# Designing a minibinder for a SiaC family domain

The target is a SiaC family regulatory phosphoprotein domain-containing protein from Cytophagales.

Target sequence: MEDLTIAGSRDIYFSPSVNLKAATGVCSISGESYLEEPYEFYKKIATWFTDYIKQGGKSIVLDLKLSYFNTSSSRAILETLRVLKDIHHSGNEVIINWYYPNPDDDEILMEGEDFQEECGIPINMIEYELQDSES

Starting binder sequence: NSPYYSDEEIAERMREKLEIMLENLEKEEKSEETKEHIEVLKEILSQPLTQRQMAKIMDRNGITPKMIETYANQ

Nothing was measured in a laboratory: all structures and outcomes here are computed predictions.

## Helix 3 and the target's aromatic residues

After R52L/A55M, the binder is predicted to bind more tightly. Both mutations lie in helix 3. L52 gives up the arginine's salt bridge to target E32 but still rests against target Y68. M55 keeps the alanine's contacts with target Y34 and Y68 and also reaches F14, while binder K56 gains a salt bridge to target D106. A flexible, nonpolar methionine plausibly suits these aromatic rings, although the two mutations share the credit. This variant becomes the parent sequence.

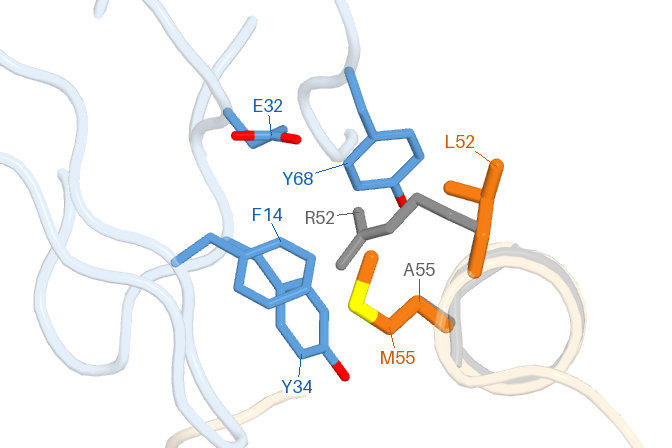
R52L/A55M beside target F14, E32, Y34 and Y68, with old side chains in gray, new ones in orange and target residues in blue. Dashes in these pictures mark polar contacts in a single prediction; the text counts only contacts that most of the models share.

The next step, M14Y/Q51W, is modelled as a far worse binder. In the parent sequence, M14 of helix 1 lies against target I12, and Q51 of helix 3 hydrogen-bonds to that residue's backbone. The variant cannot be placed reliably on the target. Two large rings may crowd I12, but there are no new contacts to test that idea. Both mutations are dropped.

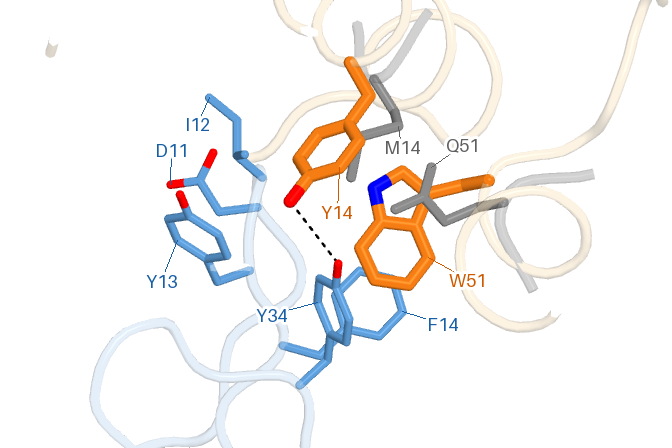
M14Y/Q51W with target D11, I12, Y13, F14 and Y34.

## Helix 3 around target T71 and D106

With I10E/D59Y, the binder appears to bind far less tightly, and the prediction settles on no dependable arrangement. Binder I10, in helix 1, normally touches target R10 and D11. D59, in helix 3, nestles against target N70 and T71, hydrogen-bonding to both the backbone and side chain of T71. Tyrosine is unlikely to reproduce that compact geometry, and glutamate may be unwelcome near D11. The parent sequence stays.

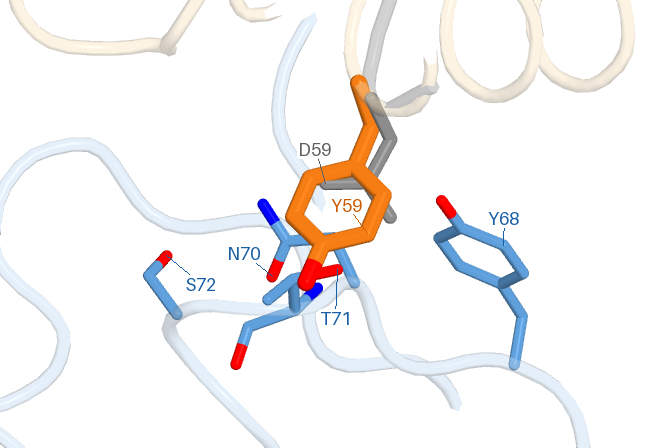
D59Y, laid onto the earlier design's pose, with target Y68, N70, T71 and S72.

D59H/I68S greatly impairs predicted binding and is discarded, again leaving the binder's placement uncertain. Binder I68, in helix 4, only grazes target Y13 and Y34, so D59 has more direct contact to lose. Histidine can form hydrogen bonds but lacks the shape and charge of a carboxylate. Serine at 68 could also disturb the binder's own packing.

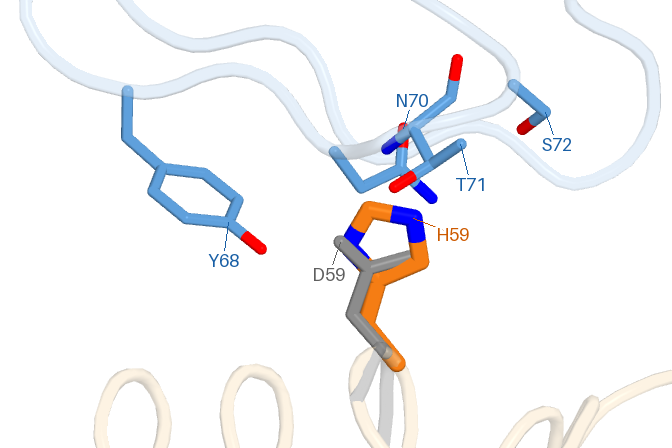
D59H, laid onto the earlier design's pose, with target Y68, N70, T71 and S72.

With M14S/K56R, the predicted affinity falls. The short serine hardly reaches target I12, which methionine covered. R56 preserves the salt bridge to target D106 but loses the lysine's packing against target Y68. Both positions thus surrender nonpolar contact, a possible reason for the decline, and neither mutation is kept.

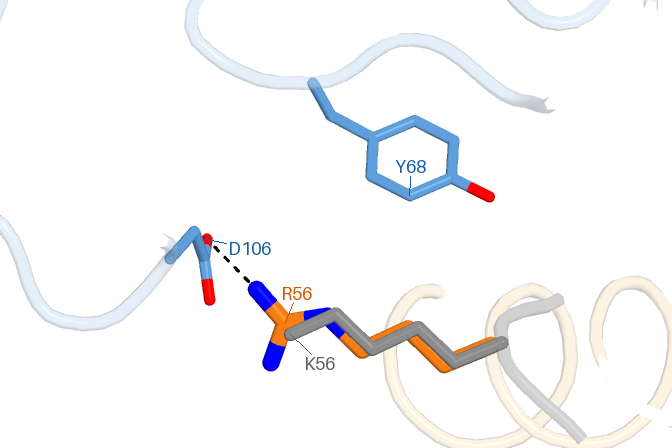
K56R with target Y68 and D106.

After I10L/D59L, the binder is expected to bind far more loosely, and no trustworthy complex emerges. Leucine is a mild substitute for the isoleucine beside target R10 and D11. At 59 it resembles aspartate in shape but cannot accept side-chain hydrogen bonds from target T71, which makes this the likelier source of trouble. The pair is set aside.

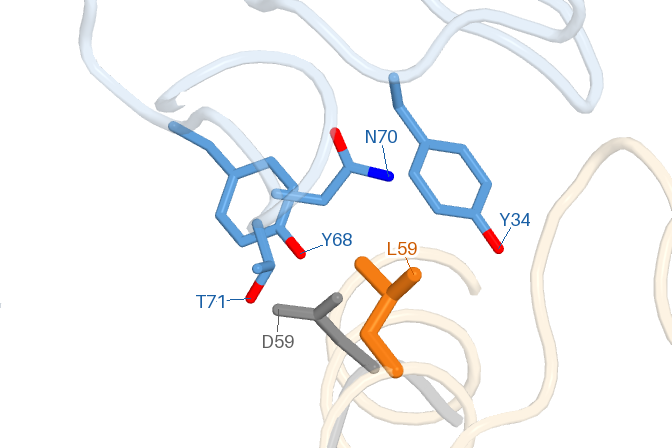
D59L, laid onto the earlier design's pose, with target Y34, Y68, N70 and T71.

## Helices 1 and 4 along the target's loops

I10R/E69Y is modelled as a worse binder and is not carried forward. The new arginine still lies against target R10 and D11, and binder Q51 gains a hydrogen bond to the D11 backbone, but binder D7 loses its salt bridge to target R10. In helix 4, Y69 removes an acid from beside target E36. It holds target Y13 through a backbone hydrogen bond, without the glutamate's packing on that residue. The losses apparently outweigh the gains.

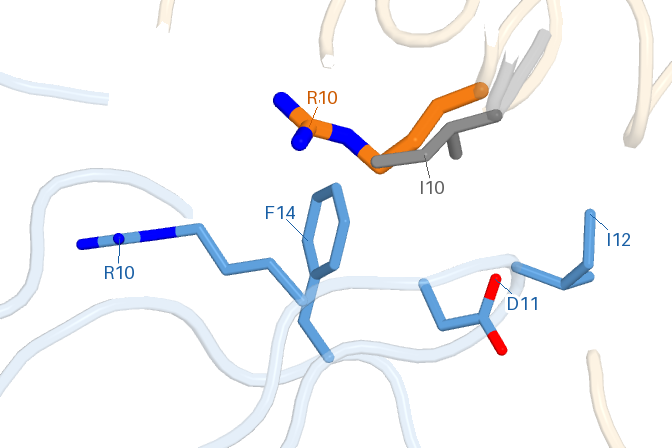
I10R with target R10, D11, I12 and F14.

With Q51Y/E69D, the model suggests much weaker binding. Y51 retains the hydrogen bond to the backbone of target I12 and adds contact with F14 and Y34. D69 behaves much like glutamate, bonding to target Y13 while remaining near the like-charged E36. Elsewhere, binder I10 slips off target D11, and binder K66 stops packing against target E37. These modest changes do not explain so large a decline. The parent sequence is retained.

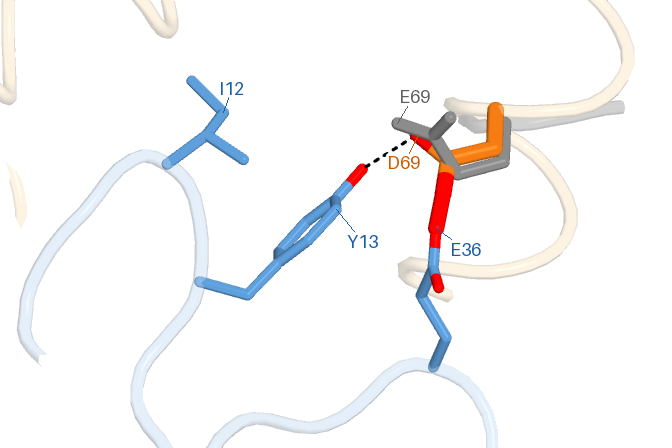
E69D with target I12, Y13 and E36.

I10W/I68L sharply impairs computed binding and is rejected. W10 still touches target R10 and D11, and L68 makes no consistent contact, but the binder shifts on the target. Binder K17 pairs with target D11, Q51 trades its hydrogen bond to the target's I12 backbone for one to the R10 backbone, and D59 bonds to target Y34 while losing N70 and the T71 backbone. The bulky tryptophan may force this move, and the new bonds seem a poor exchange.

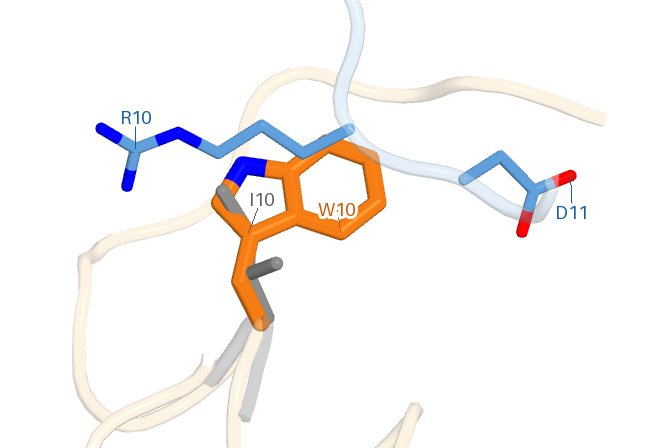
I10W with target R10 and D11, the old binder laid onto the new pose.

With K17E/E69M, the expected affinity drops. E17, in helix 1, touches target I12 as lysine did, but brings negative charge toward a loop containing D11. M69 lies against target Y13 and E36 and has a backbone hydrogen bond to Y13, while binder K66 moves its packing from target E37 to E36. Any relief from removing the acid at 69 is insufficient in this pairing, which is dropped.

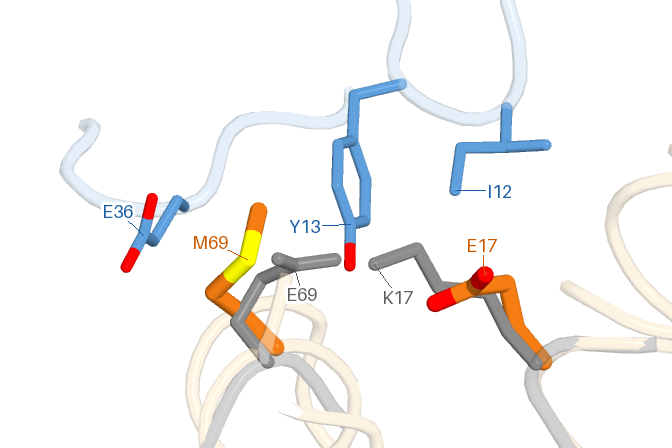
K17E/E69M with target I12, Y13 and E36.

After K66H/E69R, the binder is predicted to bind more loosely. R69 forms a salt bridge with target E36 and has a backbone hydrogen bond to Y13, though it no longer packs on Y13. Nearby in helix 4, H66 offers target E37 only a hydrogen bond, where lysine supplied a salt bridge and packing. The new charge pair may not repay what is lost, and the parent sequence stands.

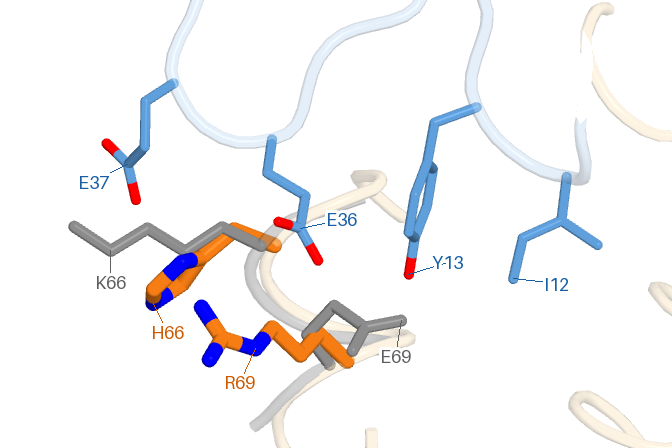
K66H/E69R with target I12, Y13, E36 and E37.

## Helices 3 and 4 around target Y13 and F14

Q51Y/M55D is modelled as a much poorer binder and is discarded. Y51 again keeps the backbone hydrogen bond to target I12, and it spreads over I12, F14 and Y34. D55 touches and hydrogen-bonds to target Y34 but loses the methionine's reach to F14 and Y68. A charge among aromatic rings is probably costly, although every variant with a large ring at 51 has also fared badly.

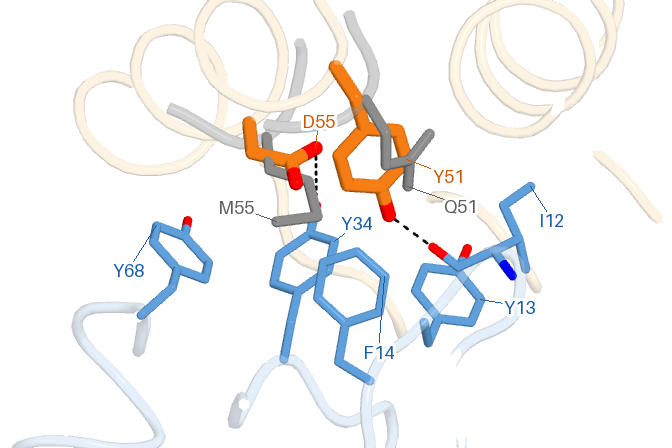
Q51Y/M55D with target I12, Y13, F14, Y34 and Y68.

With Q51A/E69S, the binder appears in the prediction to bind more tightly. A51 gives up the hydrogen bond to target I12 and has no lasting target contact, so that bond is dispensable here. S69 has a backbone hydrogen bond to target Y13, and it touches and hydrogen-bonds to E36, replacing the repulsion between two acids. Tyrosine, methionine and arginine also removed that repulsion without a net gain, so small size may matter, or A51 may supply the benefit. This variant becomes the parent sequence.

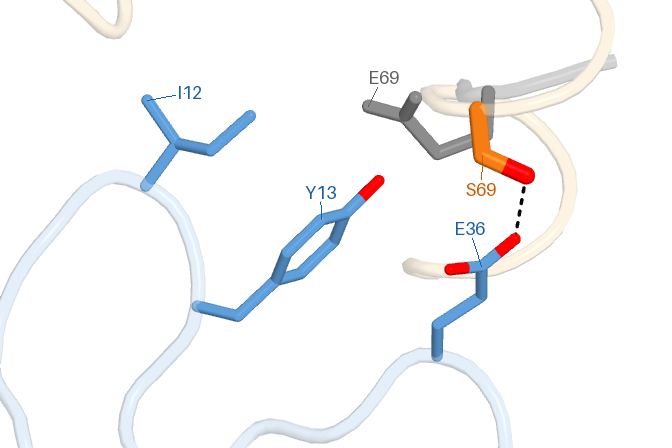
E69S with target I12, Y13 and E36.

## The charged and nonpolar contacts of helices 1 and 3

R13V/K56Y severely impairs predicted binding. In helix 1, V13 exchanges a salt bridge to target D11 for contact with I12, and binder I10 gains contact with target F14. Y56 loses the salt bridge to target D106 and only brushes Y68. The added nonpolar contact seemingly cannot replace two charge pairs on this acidic target, and both mutations are dropped.

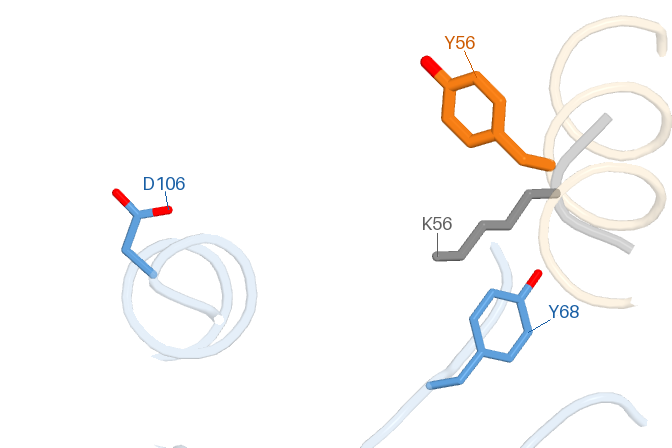
K56Y with target Y68 and D106.

With M55A/S69D, the computed affinity falls steeply. A55 reaches only target Y34, leaving F14 and Y68. D69 still touches target E36 but loses the hydrogen bonds to it and to Y13, and it restores the like-charge repulsion. Either change could account for the decline, and neither is kept.

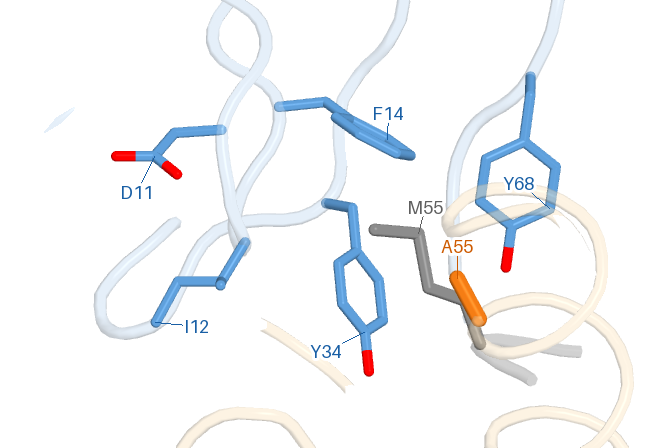
M55A with target D11, I12, F14, Y34 and Y68.

After K17W/M55W, the binder is expected to bind much more loosely. W17 touches target I12 as lysine did. W55 contacts target I12, Y13, F14 and Y34 and bonds to the I12 backbone, but abandons Y68. Although binder L52 gains target F14, I10 loses target D11, M14 loses target I12, and S69 loses its bond to target Y13. The large ring at 55 may be wedging its neighbors away. The parent sequence stays.

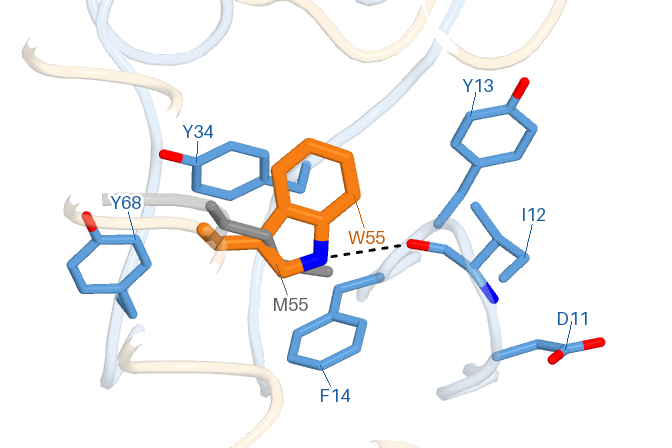
M55W with target D11, I12, Y13, F14, Y34 and Y68.

R13A/D59Y is modelled as a far worse binder, with no reliable position on the target, and is set aside. Alanine cannot form the arginine's salt bridge to target D11, and tyrosine again replaces the aspartate bonded to target T71. Losing polar contacts on two helices at once may leave too little to orient the binder.

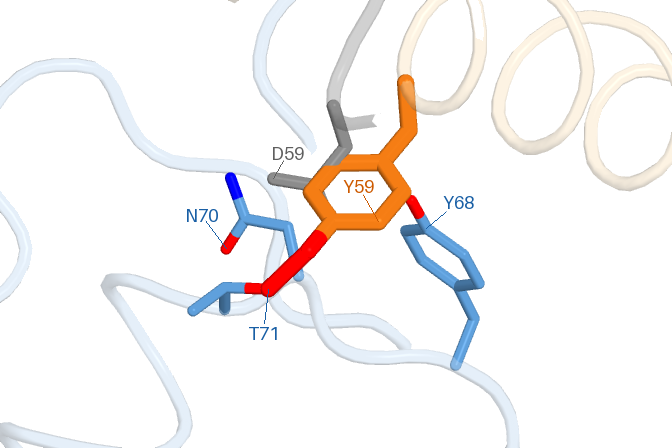
D59Y with target Y68, N70 and T71.

With K56R/D59L, predicted binding is far weaker, and the binder's placement is again unresolved. In an earlier parent sequence, R56 was compatible with a defined complex and kept the salt bridge to target D106. Suspicion therefore falls mainly on L59, whose side chain cannot hydrogen-bond to target T71. The pair is rejected.

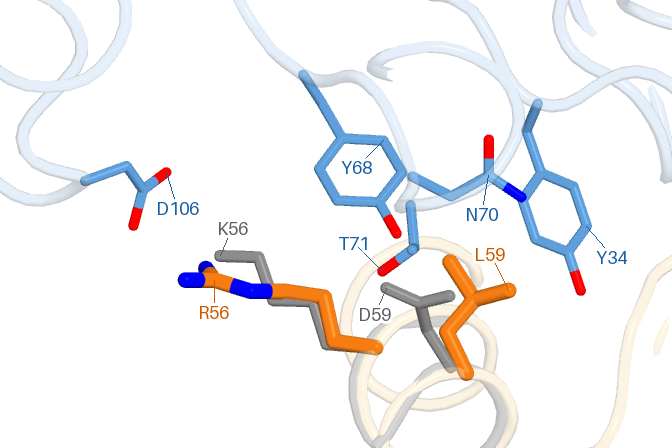
K56R/D59L, laid onto the earlier design's pose, with target Y34, Y68, N70, T71 and D106.

## The whole interface

The best design carries Q51A/R52L/A55M/E69S. Its interface is confidently modelled, and it is predicted to bind more tightly than the starting binder.

Final binder sequence: NSPYYSDEEIAERMREKLEIMLENLEKEEKSEETKEHIEVLKEILSQPLTALQMMKIMDRNGITPKMISTYANQ

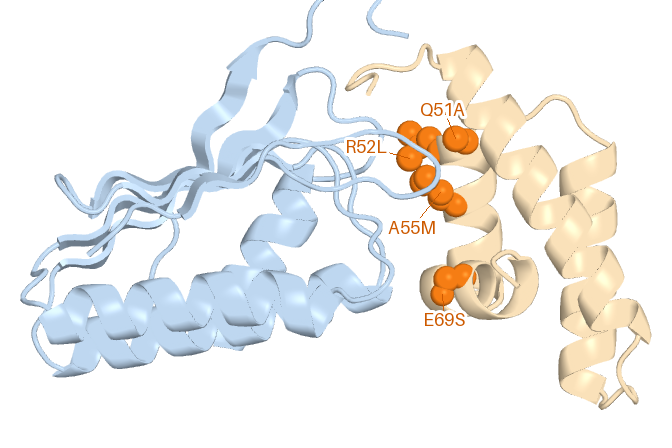
The final complex, with the target in pale blue, the binder in pale orange and side chains that differ from the start as orange spheres.

Because mutations always come in pairs, preferences at single positions are inferences. In helix 3, the predictions favor aspartate at 59 for hydrogen bonding to target T71, as every variant replacing it loses a reliable pose. They favor methionine at 55 against target F14, Y34 and Y68, over alanine, aspartate or tryptophan. Alongside it go leucine at 52 on target Y68, lysine at 56 spanning target Y68 and D106, and a small residue at 51.

In helix 1, the favored arrangement keeps D7 and R13 paired with target R10 and D11 respectively, I10 against both, and M14 and K17 against target I12. In helix 4, it keeps P65 on target Y13, Y34 and L35, K66 paired with target E37, and a small, neutral hydrogen-bonding residue at 69 beside target E36.

The predictions argue against large rings at binder positions 10, 51 and 55, acids at 55 and 69, and trading the salt bridges at 13 and 56 for nonpolar contact. They favor side chains sized to their sites over those that simply touch more of the target.